Side-chain recognition between a helical minibinder and ribosome-binding factor A

The target was ribosome-binding factor A from Candidatus Cloacimonadota.

Target sequence: MLNSFHYLRTTEEIKKQVSKIVGQQLADPRIGFVTISRVSLSKDMKFAKIFITILDDTKREDSLFRLNNATGYIRRLLAKKIRLRETPKLQFFWENKTEQ

Starting binder, 84 residues: SEKELLEGLRRILEELFDMYEEIVEEPSPEKMEEARERLKAYIELAERLLRSNLSPFTKGNIRFDKEFAKDMLESVERRMEEAQ

Predicted structure:
Amino acid sequence: MLNSFHYLRTTEEIKKQVSKIVGQQLADPRIGFVTISRVSLSKDMKFAKIFITILDDTKREDSLFRLNNATGYIRRLLAKKIRLRETPKLQFFWENKTEQ
Amino acid sequence: SEKELLEGLRRILEELFDMYEEIVEEPSPEKMEEARERLKAYIELAERLLRSNLSPFTKGNIRFDKEFAKDMLESVERRMEEAQ
């Protein structure tokens, strides 16, 4: 069980590291330019929602598919950067822009 | 269209993930049972779609989402077992 300081720090670290991995460490040019807008981590640390936006809307479906197909690799890189007993499983979702 | 189908399935998966988060934060036998049933139904639907005439791209997306849902289901079921 995690206290709120650890939860918040972990969530921010996941956002930071996933942003770096997606922007710098994936070698898939078919993934458009995506921005990690926020991360939602389950309180048991088992699952994380990674919300993204993309500059080129025509690449939305292909980029999301490829990112989710790469989550195993992303998770392994993330595990090297954060100090958790178990690194959360990741799923990428589009940030809902119509709720402004 | 296949695009609209994937978008709908992803919306459902996000709702299921939201429910999972609620269960973790405020456990309830009623909510856990509801989540278990909805996750099973989602997985069943995904399996039926994988047997249908859909493109490999769409099936790849459905297969990945199904596996994620199965992981959530396993976690919910473990939680229900531990609560007994």

All structures and changes in binding described here were predicted by computer, not measured.

The starting design lay with its first and third helices across the target's strands and an adjoining helix. From helix 1, Phe17 rested against target Phe47, Ala48, Lys49 and Phe93, while Tyr20, Glu21, Val24 and Glu25 faced the loop of target Ser42, Lys43 and Asp44. Helix 3 ran from Phe57, beside target Glu61, Asp62 and Phe65, through Phe68, against target Phe47, Lys89, Leu90 and Gln91, to Arg79 at target Asp44. Each mutant was made from, and compared with, the best design up to that point, called the reference. Substitutions always refer to the binder.

1. Arg10Glu reversed the charge of a helix 1 residue that had leaned on target Leu64. Predicted binding went down relative to the reference. Glu10 lay against target Phe93 instead, and binder Phe64 lost touch with target Gln91. These shifts, or an added acid near target Glu61, may have been costly in this particular design.

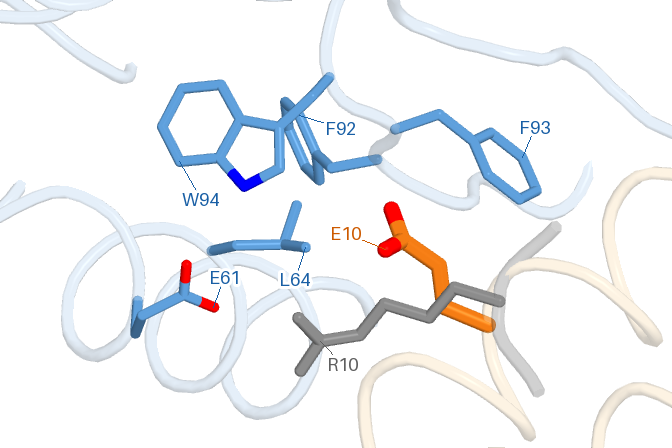
Arg10Glu near target Glu61, Leu64 and Phe93, with the old side chain gray, the new one orange and target residues blue. These views use one predicted model apiece and draw its polar contacts as dashes; the text follows the consensus of the predictions, so the two can differ.

2. Met72Leu and Arg79Tyr were made together in helix 3, where Met72 had touched target Phe47 and Arg79 had formed a salt bridge with target Asp44. The modelled complex appeared more stable than that of the reference, and this mutant became the new reference. Leu72 kept the Phe47 contact, and Tyr79 hydrogen-bonded to Asp44. Both new side chains were less flexible and perhaps cheaper to fix in place, but their contributions could not be separated.

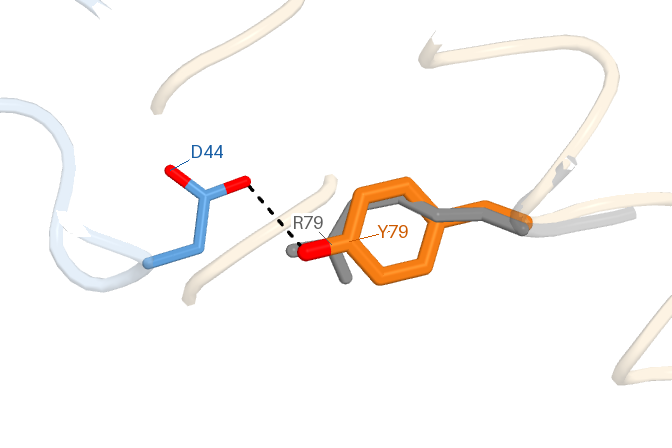
Arg79Tyr beside target Asp44.

3. Asp71Tyr replaced a carboxylate that had lain against target Phe47 and Lys89 and formed an ion pair with the lysine. Predicted engagement of the target was greatly reduced. The mutant could not be placed reliably on the target. Tyrosine probably both forfeited the ion pair and crowded a space suited to a short side chain.

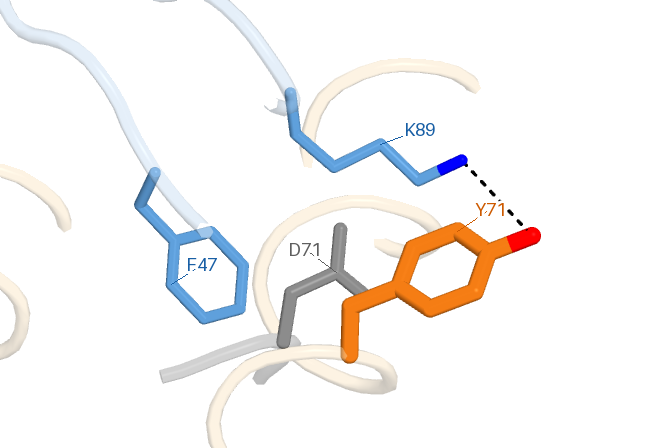
Asp71Tyr with target Phe47 and Lys89.

4. Phe17Tyr and Asn61Tyr altered both contacting helices. Phe17 had sat among target Phe47, Ala48, Lys49 and Phe93, and Asn61 against target Phe65. Relative to the reference, the pair weakened the predicted association. Tyr17 hydrogen-bonded to the backbone of target Ser40, Ser42 and Phe47 but left Ala48 and Phe93. Tyr61 added a contact with target Leu64, and binder Arg10 bonded to the backbone of target Phe92. Buried polar groups must give up water, which may explain why the new bonds brought no gain, though either tyrosine could have been responsible.

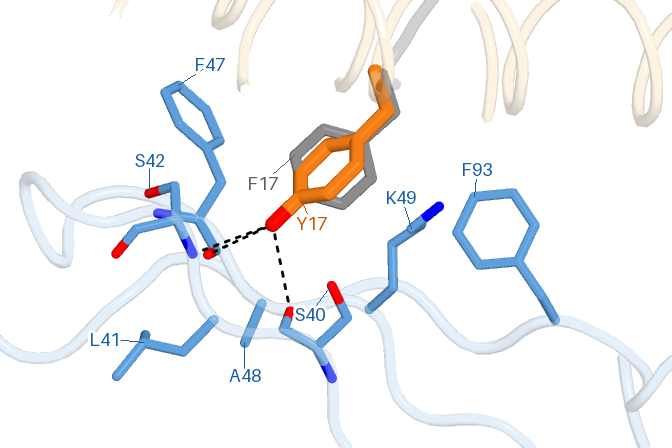
Phe17Tyr among target Ser40, Ser42, Phe47, Ala48, Lys49 and Phe93.

5. Glu25Asn removed a charge lying against target Lys43, and Asn61Asp added one beside target Phe65. Computed affinity stood below that of the reference. Asn25 hydrogen-bonded to Lys43, and Asp61 still touched Phe65. The cost may have come from losing an acid near the lysine, from adding one near the target helix bearing Glu61 and Asp62, or from both.

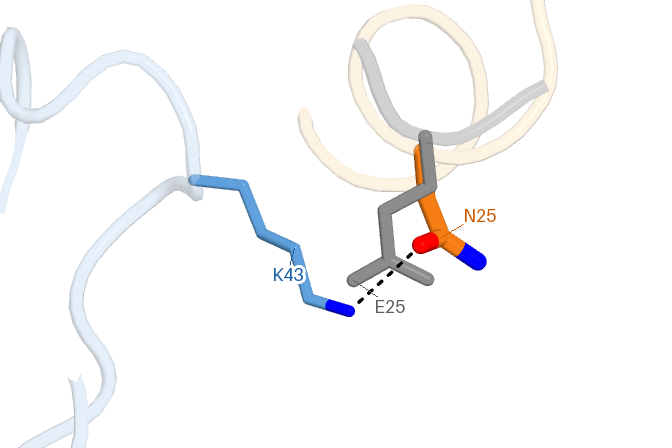
Glu25Asn beside target Lys43.

6. Leu13His and Phe64Trp changed residues that had contacted, respectively, target Phe93 and target Asn68 and Gln91. The mutant was predicted to be a worse binder than the reference. His13 lay against Gln91 rather than Phe93, while Trp64 only grazed target Asn68, Asn69 and Gln91. A lost nonpolar contact and a poorly seated indole ring were both plausible causes.

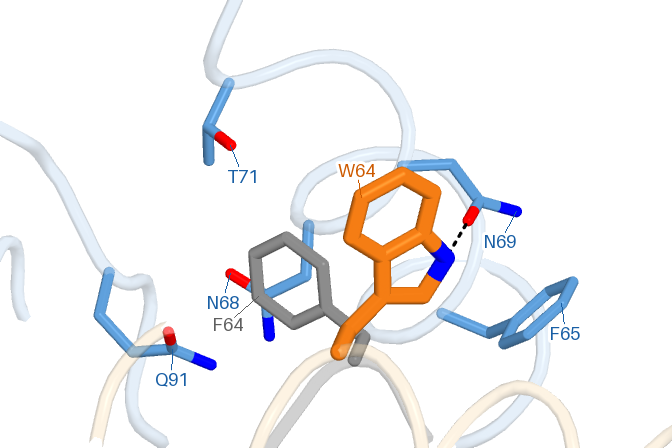
Phe64Trp near target Phe65, Asn68, Asn69 and Gln91.

7. Asp18Met put a neutral side chain in place of one that had formed a salt bridge with target Lys49. Binding was predicted to go down. Met18 hardly reached the lysine, and binder Glu21 lost its contact with target Ser42, although binder Arg10 gained a hydrogen bond to the backbone of target Phe92. Methionine apparently offered too little to replace the ion pair.

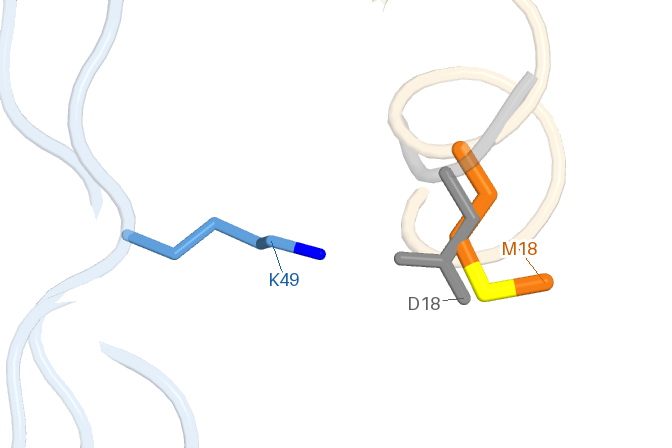
Asp18Met beside target Lys49.

8. Arg10Ile and Tyr20His were combined in helix 1. Arg10 had touched target Leu64, and Tyr20 had rested against target Ser42, Asp44 and Phe47, with a hydrogen bond to Asp44. The modelled complex appeared far less stable than that of the reference. No dependable binding geometry emerged. The shorter histidine may have failed to reproduce the tyrosine's fit, but Ile10 could also have contributed.

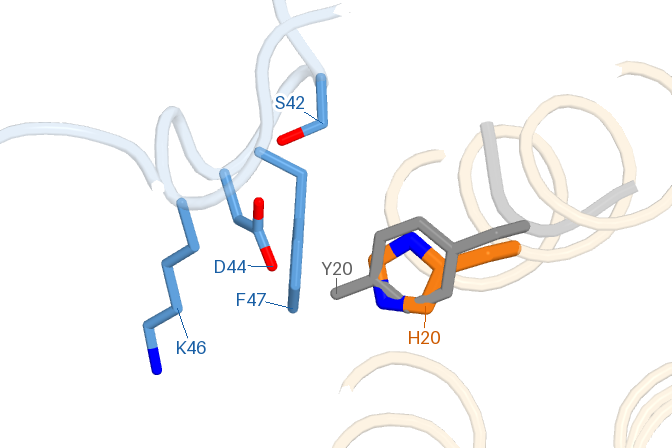
Tyr20His with target Ser42, Asp44, Lys46 and Phe47.

9. Asn61Glu introduced a longer, acidic side chain where the binder's asparagine had met target Phe65. Predicted engagement fell far short of the reference. The binder adopted a different orientation, in which its Glu61 touched target Lys43 and hydrogen-bonded to that residue's backbone. The move suggested that negative charge was unwelcome at the original site, near target Glu61 and Asp62.

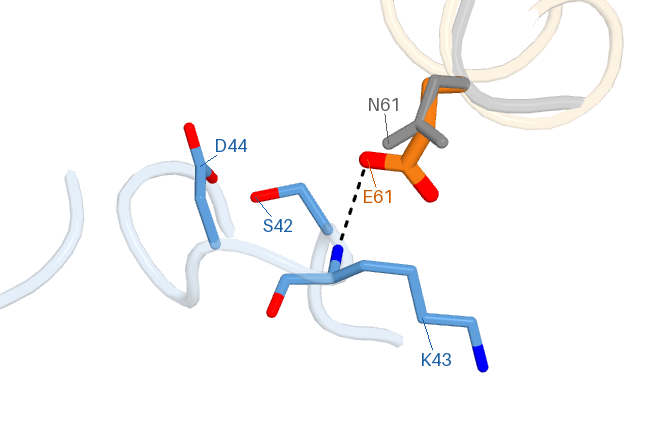
Asn61Glu with target Ser42, Lys43 and Asp44, the two binders superimposed.

10. Glu14Ile exchanged an acid for a branched hydrocarbon at a helix 1 position that, in the reference, touched target Phe51 and Phe93. The substitution greatly strengthened the predicted association and was carried into a new reference. Ile14 retained only the Phe93 contact. Binder Arg10 gained a salt bridge with target Glu61, while binder Asn61 drew back from target Phe65. Isoleucine probably spared the cost of stripping water from a carboxylate beside aromatic rings, and removing the acid one helical turn from Arg10 may have freed the arginine to reach the target.

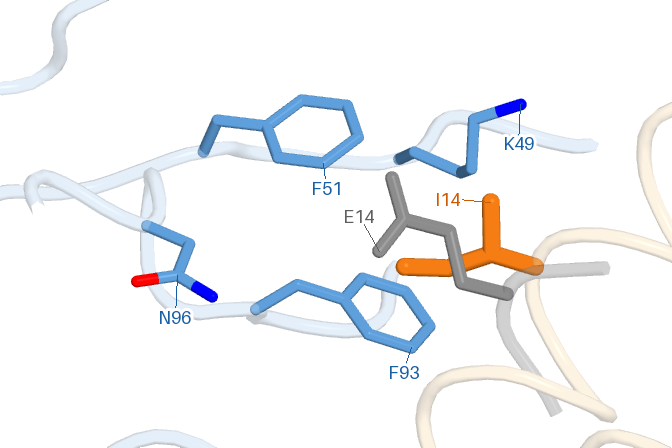
Glu14Ile near target Lys49, Phe51 and Phe93.

11. Arg10Glu was now joined with Phe64Asn. Arg10 had paired with target Glu61 and touched target Leu64, and Phe64 had lain against target Phe65, Asn68 and Asn69. Computed affinity stood about level with that of the reference, which was retained. Glu10 touched target Phe93 and hydrogen-bonded to the backbone of target Trp94. Asn64 touched Asn68 and hydrogen-bonded to Asn69, and binder Asn61 returned to Phe65. These new contacts may have offset the losses, so the arginine's salt bridge seemed dispensable in this combination.

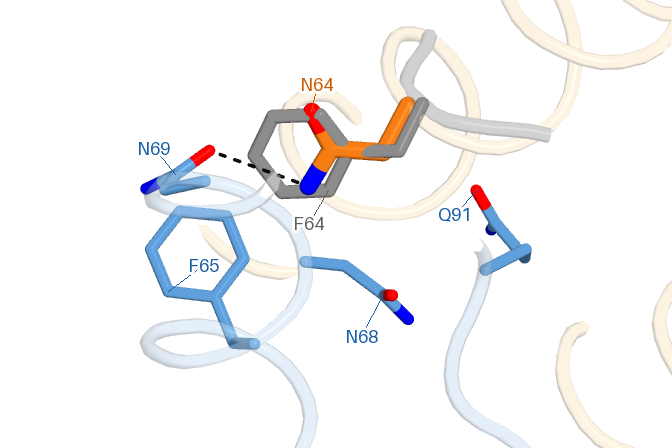
Phe64Asn near target Phe65, Asn68, Asn69 and Gln91.

12. Phe64Asn, again removing the ring from target Phe65, Asn68 and Asn69, was paired with Arg78Glu, at a position that had made no lasting target contact. The mutant was predicted to be about as good a binder as the reference, which stayed in place. Asn64 repeated its contacts with Asn68 and Asn69, binder Asn61 again met Phe65, and Glu78 formed a salt bridge with target Lys46. Position 64 thus seemed to tolerate a small amide, although it was never changed alone, and the extra ion pair brought no evident net gain.

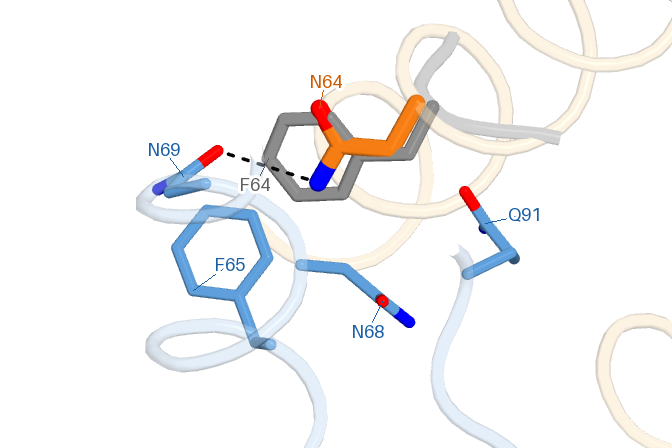
Phe64Asn, in the mutant also carrying Arg78Glu, near target Phe65, Asn68 and Asn69.

13. Asn61Asp was made by itself, at a residue that only brushed target Phe65 in the reference. Predicted binding went sharply down. Asp61 settled against Phe65, and binder Arg10 lost its salt bridge with target Glu61. Since aspartate and asparagine are nearly the same size, charge was the likely cause, in keeping with the other acidic substitutions at this position.

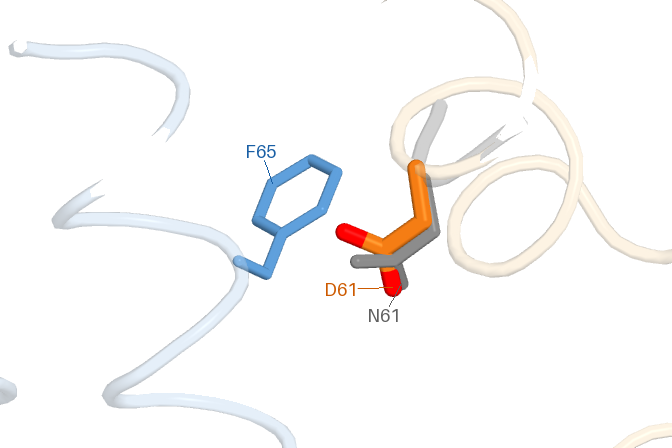
Asn61Asp beside target Phe65.

14. Ser75Arg enlarged a small helix 3 residue that had touched target Phe47. The modelled complex appeared much less stable than that of the reference. Arg75 kept that contact but brought its positive charge close to target Lys46. Binder Phe68 lost target Leu90, while binder Asn61 regained target Phe65. Repulsion and added bulk probably disturbed the seating of the helix.

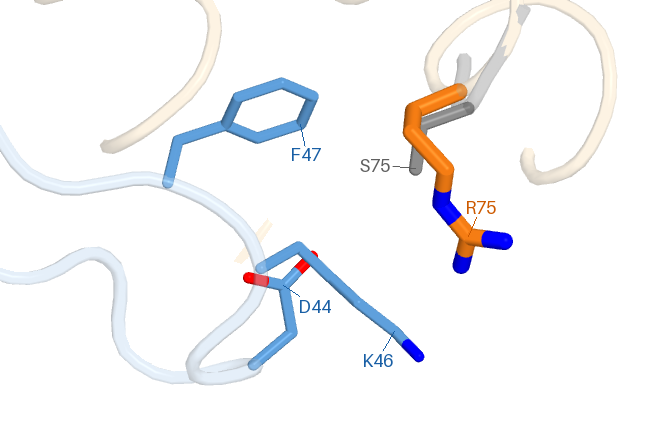
Ser75Arg with target Asp44, Lys46 and Phe47.

15. Tyr20Phe and Glu21His changed neighbours in helix 1. Tyr20 had contacted target Ser42, Asp44 and Phe47 and hydrogen-bonded to Asp44. Glu21 had touched Ser42, hydrogen-bonded to target Ser40 and formed a salt bridge with target Lys49. Predicted engagement was greatly reduced, and the binder's placement became uncertain. Removing the hydroxyl and the carboxylate together probably dismantled the polar network there, though neither loss was isolated.

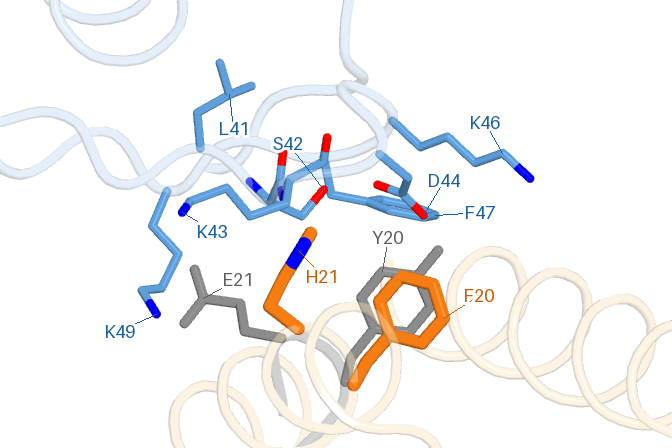
Glu21His and Tyr20Phe with target Ser42, Asp44, Phe47 and Lys49, the mutant superimposed on the reference.

16. Tyr20Met, on its own, replaced the ring that had met target Ser42, Asp44 and Phe47 and the hydroxyl that had bonded to Asp44. It severely weakened the predicted association. Once more no trustworthy arrangement of the complex was found. Together with the histidine and phenylalanine mutants, this suggested that the site needed a rigid ring with a hydrogen-bond donor at tyrosine's reach.

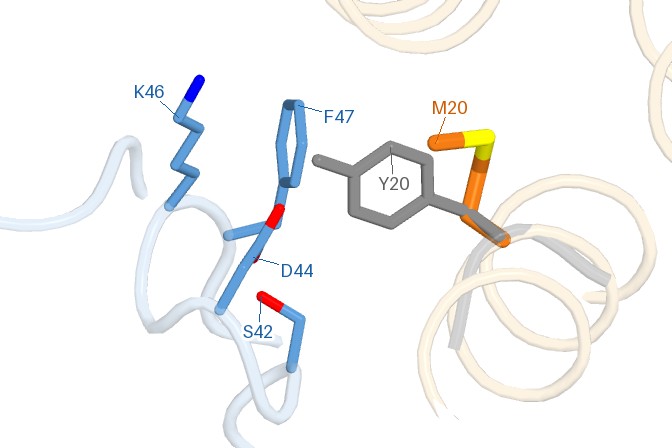
Tyr20Met with target Ser42, Asp44, Lys46 and Phe47.

17. Val24Trp placed a large aromatic group where valine had fitted against target Lys43 and Asp44. Computed affinity stood far below that of the reference. Trp24 touched only Asp44, and was probably too bulky to lie as closely against the loop.

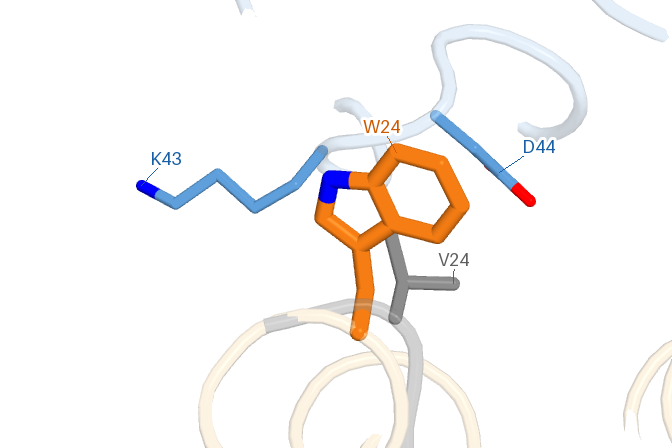
Val24Trp beside target Lys43 and Asp44.

18. Glu25Tyr replaced the acid that had lain against target Lys43. The mutant was predicted to bind less well than the reference. Tyr25 made no persistent contact with the target. As with Asn25, losing the negative charge near the lysine was a plausible cost.

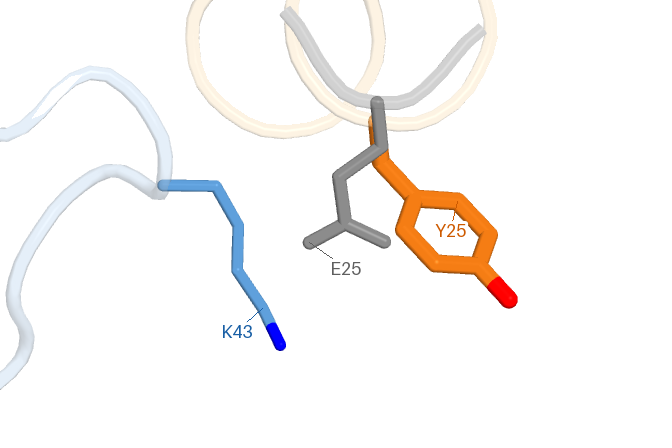
Glu25Tyr near target Lys43.

The best design overall was mutant 10, which carried Glu14Ile, Met72Leu and Arg79Tyr. It was predicted to bind far better than the starting design, and its interface was modelled with confidence.

Final binder: SEKELLEGLRRILIELFDMYEEIVEEPSPEKMEEARERLKAYIELAERLLRSNLSPFTKGNIRFDKEFAKDLLESVERYMEEAQ

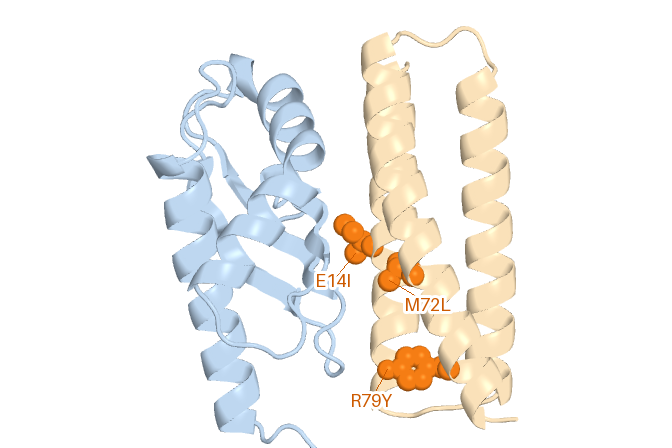
The whole final complex, with the target pale blue, the binder pale orange and the side chains that differ from the start as orange spheres.

The predictions favored a nonpolar center bordered by well-matched polar groups. Binder Leu13 and Ile14 covered target Phe93, with isoleucine in place of glutamate giving the clearest gain, while binder Phe17, Phe68 and Leu72 gathered around target Phe47. Around this center, they favored tyrosine at binder position 20 for target Asp44, and acids at binder positions 18 and 21 for target Lys49, at 71 for target Lys89 and at 25 near target Lys43. The evidence for position 21 came only from a double mutant, and Leu72 and Tyr79 were likewise supported only as a pair. Binder positions 10 and 64 allowed some latitude, depending on the accompanying substitution.

Compact side chains were preferred at binder positions 24 and 75, and a neutral asparagine at 61. The changes most strongly disfavored were an acid at 61, arginine at 75 near target Lys46, a bulky ring at 24 or 71, and loss of the tyrosine at 20.